The starting design is an 87-residue minibinder that lays its third strand along the bacterial energy transducer TonB, with its first helix resting alongside.

Target: MPPRSDASHLNNPAPAYPALSRRLSEQGQVLLNVYILANGAVGEINLRRSSGYPRLDEAAMAAVQRWRYLPARRGGEPIPFWYVQPIIFALNR

Starting design: GKKLEILSMSIKKEKNEDGTIKKLTLEIEVKDKDGNEITMPFPSIFVNGSKPKEILKEAVKEVFEEVYKEDFEEYEEAFDEAYDEAQ

The predicted pose of the binder on its target:
């Protein structure tokens, strides 16, 4: 069985929903440009589209910076790749 | 022609104690026209009472349409199937 630590243990924790953002009912979608290295590590992150709330944007970037990805592959070879990662902050109602 | 081909799709559900969805992770494997295979995880955060399935489904569709310029006719059916199969 191939090792599944990358997939099954890529338990990339969701960003914490900032408490002040919950109280202020801030919500939205963040789009991040993420440069994923051939080994699956995050090499670079920049903000592609703000949620409209810097607190949410910062939470998304802080979380994704610690994530690990399965790398993109070309012909079976892992390659570095720019990926667009959406992060959604939604409140009930 | 198509610029991306969906190779596989899977969803993981994480639930609160009351059975509501706490977190969804969607992984899509695609192949682009240059032969690159890409796995795209799409985690989301949901608070009690939201519509996590529909929110994730639409957010991911929007990324494909806006970023990758793709209109996947089979996407919604594949998403629903993967969602129903998830434990």
């Amino acid at each position: 069985m191939p090792p599944r630590s990358d997939a099954s243990h890529l338990n990339n924790p969701a960003p914490a929903y900032p408490a002040l953002s919950r109280r202020l009912s801030e919500q939205g979608q963040v789009l991040l440009n993420v440069y994923i290295l051939a080994n699956g590590a995050v090499g670079e992150i920049n903000l592609r589209r703000s949620s409209g709330y810097p607190r949410l944007d910062e939470a998304a970037m802080a979380a994704v910076q610690r994530w690990r990805y399965l790398p993109a592959r070309r012909g079976g070879e892992p390659i570095p790749f720019w990926y667009v990662q959406p992060i959604i902050f939604a409140l009930n109602r | 022609g198509k610029k991306l081909e969906i190779l596989s799709m899977s969803i993981k559900k994480e639930k609160n104690e009351d059975g509501t969805i706490k977190k969804l992770t969607l992984e899509i494997e695609v192949k682009d026209k240059d032969g690159n295979e890409i796995t795209m995880p799409f985690p989301s955060i949901f608070v009690n009472g939201s519509k996590p399935k529909e929110i994730l489904k639409e957010a991911v569709k929007e990324v494909f349409e806006e970023v990758y310029k793709e209109d996947f006719e089979e996407y919604e059916e594949a998403f629903d199937e993967a969602y129903d199969e998830a434990q």

The binder's strand and flanking loops run from target Arg74, past Phe81, Tyr83 and Trp67, to Tyr17. Its helix covers target Val84, Pro86 and Ile88 and forms salt bridges with target Arg49. All structures here are computed, and each effect comes from comparing modelled interfaces, not from measurement.

Trial 1. Binder Ile45 rests against target Ala14 and Pro15. Does changing isoleucine 45 to asparagine cost any binding?

Prediction: No, binding holds about level, and the parent sequence (the best so far) stays. Asn45 still touches target Ala14 and hydrogen bonds to the Pro15 backbone, perhaps offsetting lost nonpolar contact.

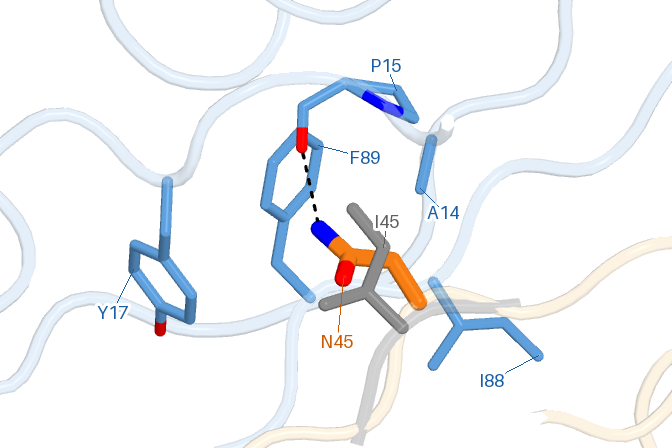
Isoleucine 45 to asparagine near target Ala14 and Pro15, with the old side chain gray, the new orange and target residues blue. Dashes in these pictures mark polar contacts in a single prediction; the discussion ignores those that don't recur across predictions.

Trial 2. Binder Lys23 contacts target Asn12 and Ala14, while binder Pro41 meets target Tyr69, Tyr83 and Gln85. What do lysine 23 to alanine and proline 41 to tyrosine do to the strength of the complex?

Prediction: Nothing notable, so neither is kept. Ala23 loses steady contact, while Tyr41 reaches target Leu70 and retains backbone hydrogen bonds to Tyr83 and Gln85. Losses and gains may cancel.

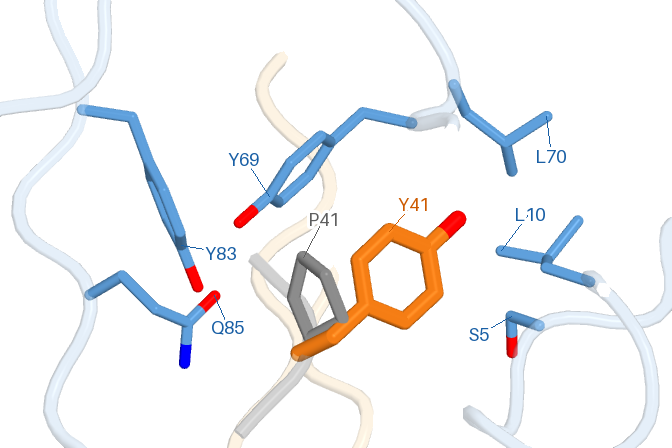
Proline 41 to tyrosine near target Tyr69, Leu70 and Tyr83.

Trial 3. The backbone of binder Asp34, in a loop, hydrogen bonds to target Arg74. Claim: aspartate 34 to glutamate makes a better binder. Agree or disagree?

Prediction: Disagree; it binds worse and is dropped. The variant cannot be placed reliably, leaving the cost of this longer acid unexplained.

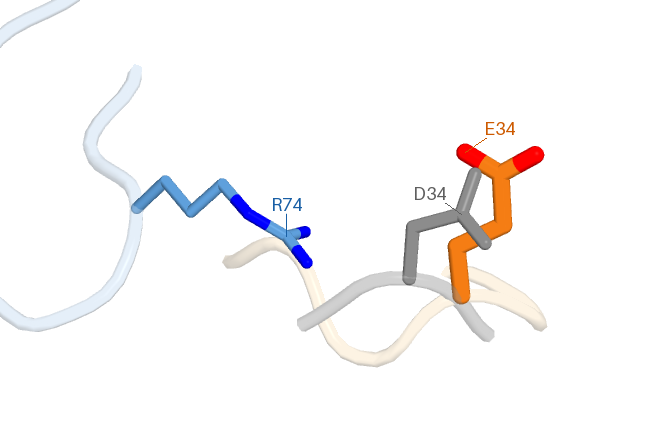
Aspartate 34 to glutamate near target Arg74, overlaid on the earlier pose.

Trial 4. Leu56, on the binder's helix, only grazes target Ile88. Does leucine 56 to alanine cost anything?

Prediction: Yes, binding weakens, so leucine stays. No dependable arrangement emerges; possibly the leucine supports the binder's own fold.

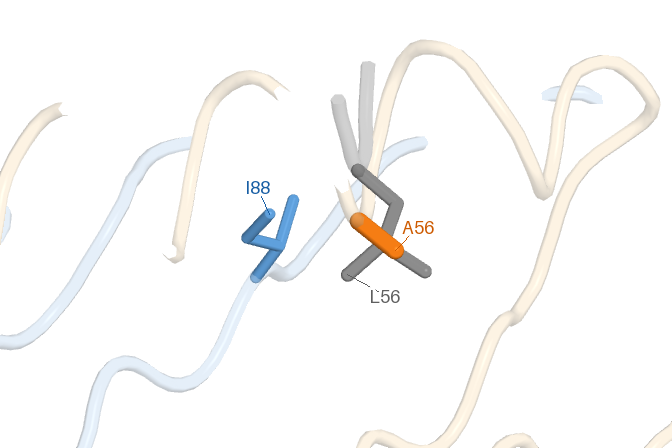
Leucine 56 to alanine near target Ile88.

Trial 5. Binder Phe42 lies against target Tyr83 and Pro86, while binder Gly35 and Tyr68 skim the target around Arg74 and Tyr83, respectively. How do glycine 35 to asparagine, phenylalanine 42 to leucine and tyrosine 68 to phenylalanine affect the complex?

Prediction: They weaken it and are discarded. The binder's placement becomes uncertain. Lost aromatic packing could contribute, but no replacement can be singled out.

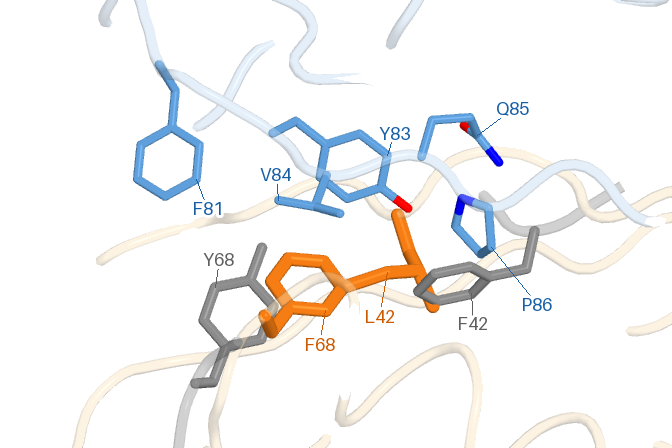
Phenylalanine 42 to leucine and tyrosine 68 to phenylalanine, overlaid on the earlier pose near target Tyr83 and Pro86.

Trial 6. Binder Val67, in the helix, touches target Val84. Claim: valine 67 to phenylalanine improves on the parent sequence. Agree or disagree?

Prediction: Disagree; it binds worse, and valine stays. There is no trustworthy pose, though the ring may be too bulky here.

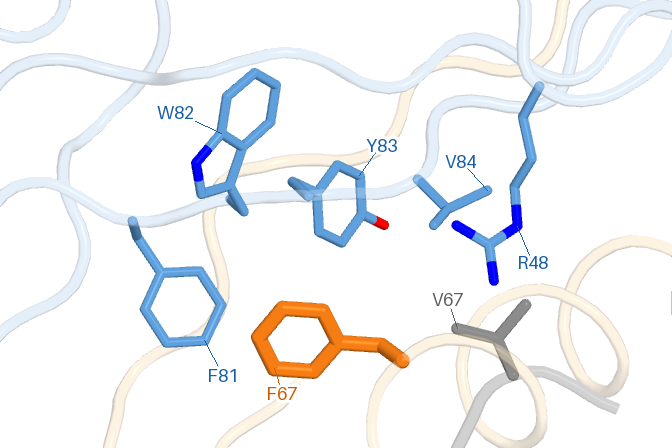
Valine 67 to phenylalanine near target Val84.

Trial 7. Binder Glu37 pairs backbones with target Arg73, while binder Ile38 and Met40 touch target Phe81 and Tyr83. Do glutamate 37 to tyrosine, isoleucine 38 to valine and methionine 40 to leucine cost any binding?

Prediction: No cost; binding holds, though none is adopted. The binder sits differently and all three positions lose steady contact, so the contacts do not explain the tie.

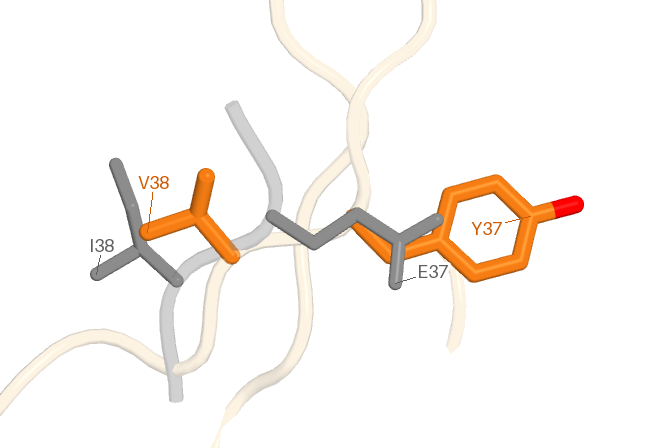
Isoleucine 38 to valine and glutamate 37 to tyrosine, with the old binder overlaid on the new pose.

Trial 8. Binder Pro41 nestles against target Tyr69 and Tyr83. What does proline 41 to leucine do to the strength of the complex?

Prediction: It strengthens it, giving a new parent sequence. Leu41 keeps the contact with target Tyr69 and the backbone bonds to Tyr83 and Gln85. The binder shifts: its Asn36 reaches target Phe81 and its Pro43 pairs backbones with target Ile88, although its Lys23 loses a hydrogen bond. Better seating of the strand may explain the gain.

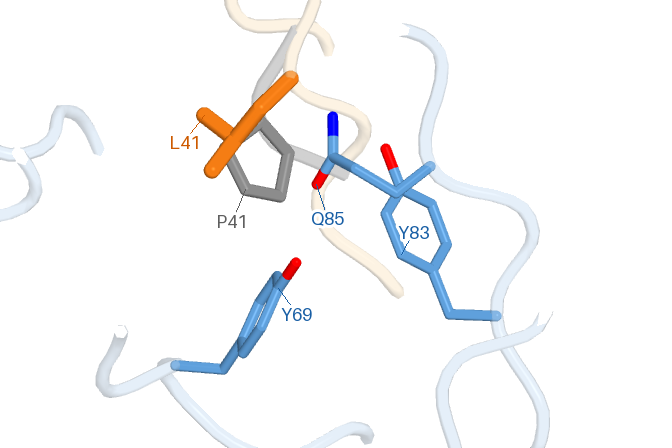
Proline 41 to leucine near target Tyr69, Tyr83 and Gln85.

Trial 9. Binder Asn36 hydrogen bonds to target Arg74 and touches Phe81; binder Pro43 meets target Trp67 and Ile87. Claim: asparagine 36 to leucine with proline 43 to valine makes a better binder. Agree or disagree?

Prediction: Agree, it binds far better, and both carry forward. Leu36 lies against target Arg74 and Phe81, while Val43 retains target Trp67 and the backbone bond to Ile88. Leucine plausibly suits the aromatic ring and arginine's hydrocarbon stem, and valine favors strands, but their shares are not separated here.

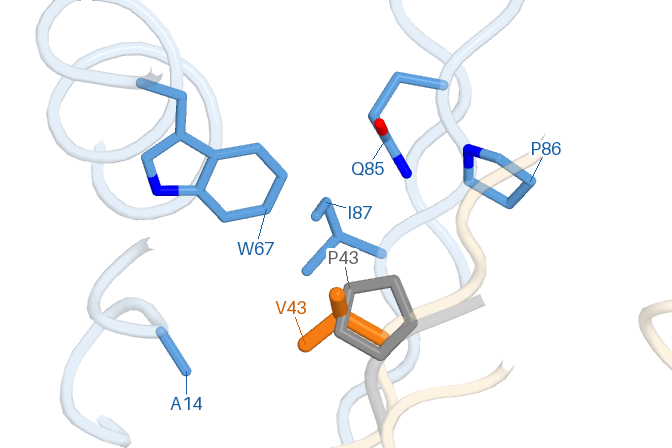
Proline 43 to valine near target Trp67 and Ile87.

Trial 10. Binder Asp34 bonds to target Arg74, binder Ile38 touches target Ala72 and Phe81, and binder Ile55 meets target Ala90. Do aspartate 34 to glutamine, isoleucine 38 to methionine and isoleucine 55 to methionine cost any binding?

Prediction: Yes, a great deal, so all are dropped. The new residues keep those partners, but binder Leu36 leaves target Arg74 and binder Thr39 leaves target Leu70. Flexible methionines might brace the interface less well, though the cause is not isolated.

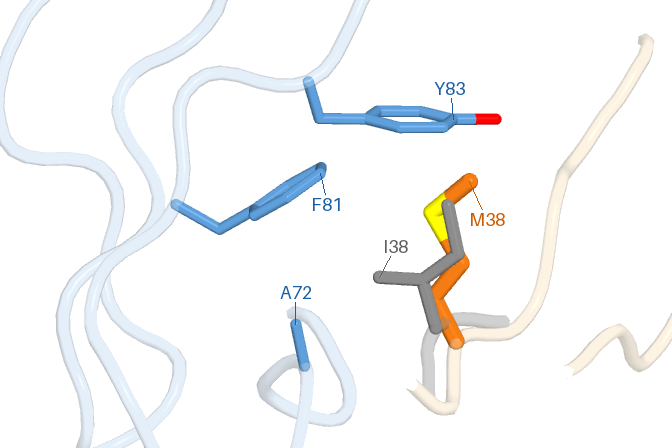
Isoleucine 38 to methionine near target Ala72 and Phe81.

Trial 11. Binder Glu37 shares a backbone hydrogen bond with target Arg73. What does glutamate 37 to lysine do to the complex?

Prediction: It weakens it sharply, so glutamate stays. That bond survives, but the binder shifts, its Leu36 losing target Phe81 and its Leu41 losing target Trp67 and Gln85. Repulsion from target Arg73 and Arg74 is a plausible cause, consistent with uncharged tyrosine being tolerated in trial 7.

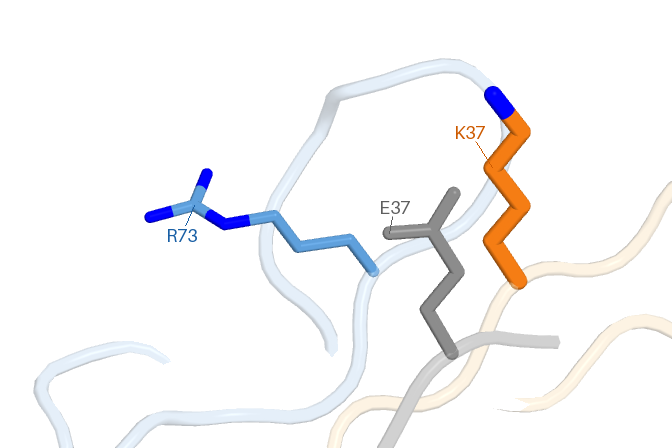
Glutamate 37 to lysine near target Arg73.

Trial 12. Binder Leu36 and Ile38 share target Phe81, while binder Ile45 sits among target Ala14, Pro15, Tyr17 and Phe89. Claim: leucine 36 to glutamine, isoleucine 38 to leucine and isoleucine 45 to threonine together beat the parent sequence. Agree or disagree?

Prediction: Disagree; the variant binds far worse and is discarded. Gln36 and Leu38 make no lasting contact. Thr45 keeps its backbone bonds but packs only against target Tyr17. Reduced nonpolar contact at both ends of the strand is probably responsible.

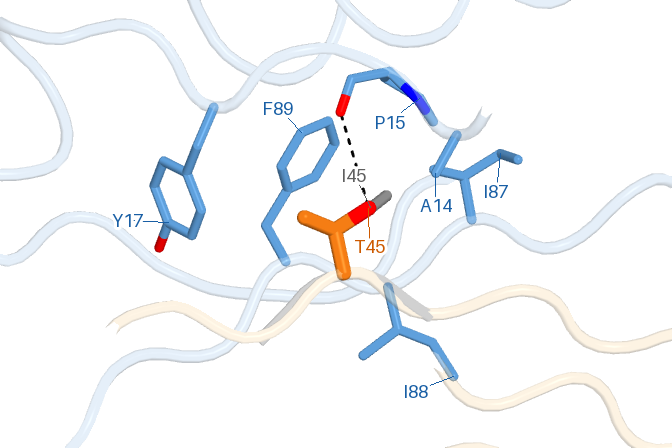
Isoleucine 45 to threonine near target Ala14, Pro15, Tyr17 and Phe89.

Trial 13. Binder Leu36 spans target Arg74 and Phe81. Does leucine 36 to alanine cost any binding?

Prediction: Yes, the loss is large, and leucine stays. Ala36 scarcely reaches either partner, and binder Thr39 and Val43 lose packing too. This single replacement suggests that nonpolar bulk here anchors the strand.

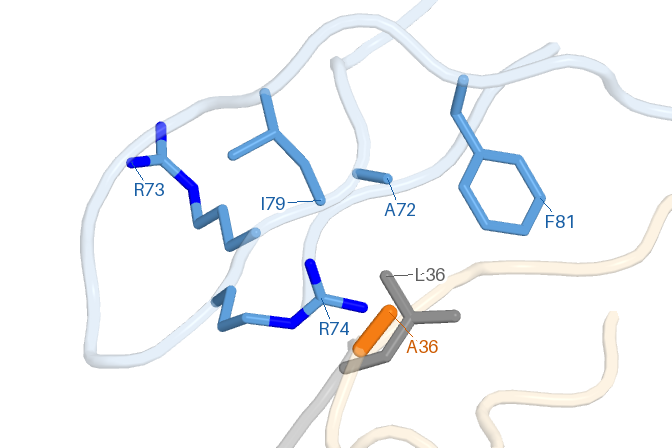
Leucine 36 to alanine near target Arg74 and Phe81.

Trial 14. Binder Asp34 holds target Arg74 through a backbone bond. What does aspartate 34 to leucine do to the strength of the complex?

Prediction: Nothing notable, so the parent sequence stands. Leu34 makes the same bond, suggesting that the negative charge is dispensable.

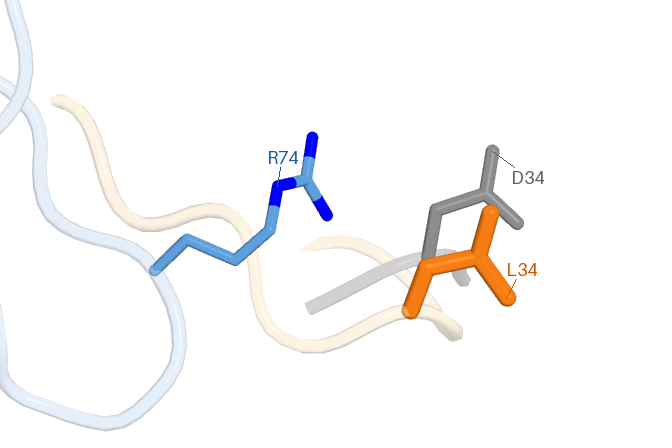
Aspartate 34 to leucine near target Arg74.

Trial 15. Binder Glu37 pairs with target Arg73, and binder Ser44 touches target Ile88. Claim: glutamate 37 to lysine with serine 44 to aspartate makes a better binder. Agree or disagree?

Prediction: Disagree; it binds far worse and is dropped. Lys37 keeps its backbone bond, but Asp44 disengages, and binder Val43 and Ile45 lose backbone bonds to target Ile88. Lysine alone was very costly, so aspartate need not be at fault.

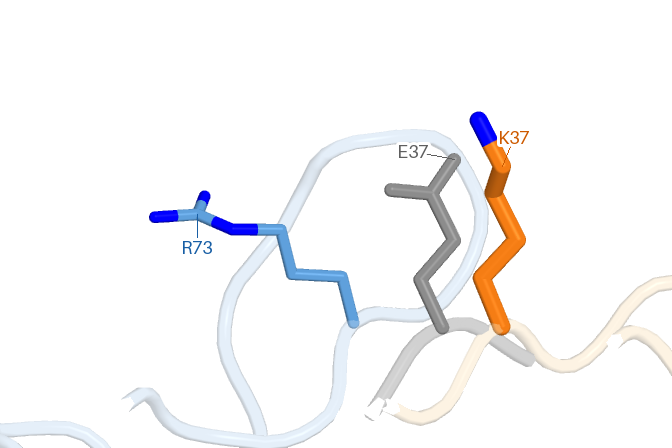
Glutamate 37 to lysine beside target Arg73.

Trial 16. Binder Leu41, Ser44 and Ile55 touch target Trp67, Ile88 and Ala90, respectively. Do leucine 41 to proline, serine 44 to aspartate and isoleucine 55 to valine cost any binding?

Prediction: No, binding improves, and all three are kept. Pro41 again meets target Tyr69 and Tyr83, Asp44 and Val55 both touch target Ile88, and binder Lys23 regains its bond to target Asn12. Since leucine won earlier, either the preference at position 41 depends on its neighbors or the other replacements outweigh a loss.

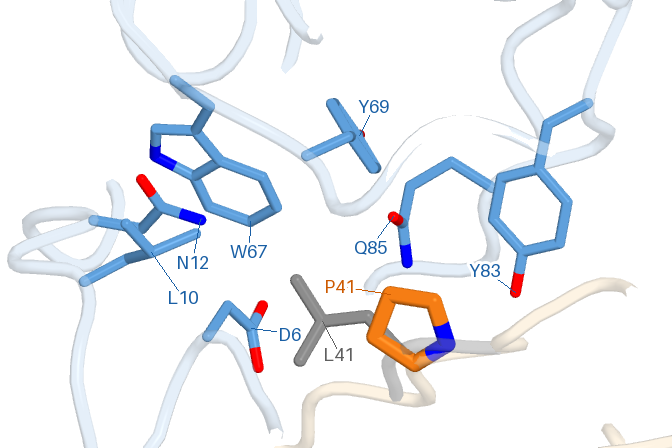
Leucine 41 to proline near target Trp67, Tyr69 and Tyr83.

This is the best design overall, predicted to bind far better than the start, with a confidently modelled interface. It differs by Leu36, Val43, Asp44 and Val55.

Final design: GKKLEILSMSIKKEKNEDGTIKKLTLEIEVKDKDGLEITMPFVDIFVNGSKPKEVLKEAVKEVFEEVYKEDFEEYEEAFDEAYDEAQ

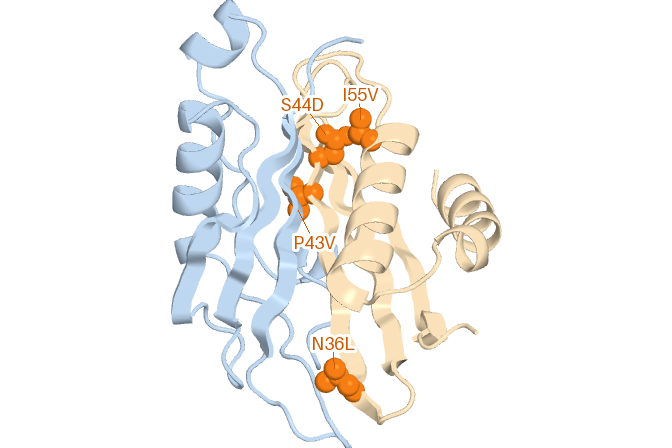
The final complex, with the target pale blue, the binder pale orange and side chains changed from the start as orange spheres.

Against TonB, the predictions favor a binder strand whose backbone hydrogen bonds to target Arg73, Tyr83, Gln85, Ile88 and Ala90. The clearest side-chain preference is for a sizeable nonpolar residue at binder position 36, against target Arg74 and Phe81. With less direct support, they favor binder Ile38 on target Phe81, binder Val43 on target Trp67 and binder Ile45 near target Pro15, although asparagine was tolerated there early on. Binder position 41 takes proline or leucine according to context. On the helix, the favored design has valines at 55 and 67 and glutamates at 62 and 66, the latter pair facing target Arg49 but never varied.

On the binder, the predictions disfavor positive charge at 37, a small side chain at 36 and probably a polar one, glutamate at 34, phenylalanine at 67, and trimming Leu56 to alanine, however little of the target it touches.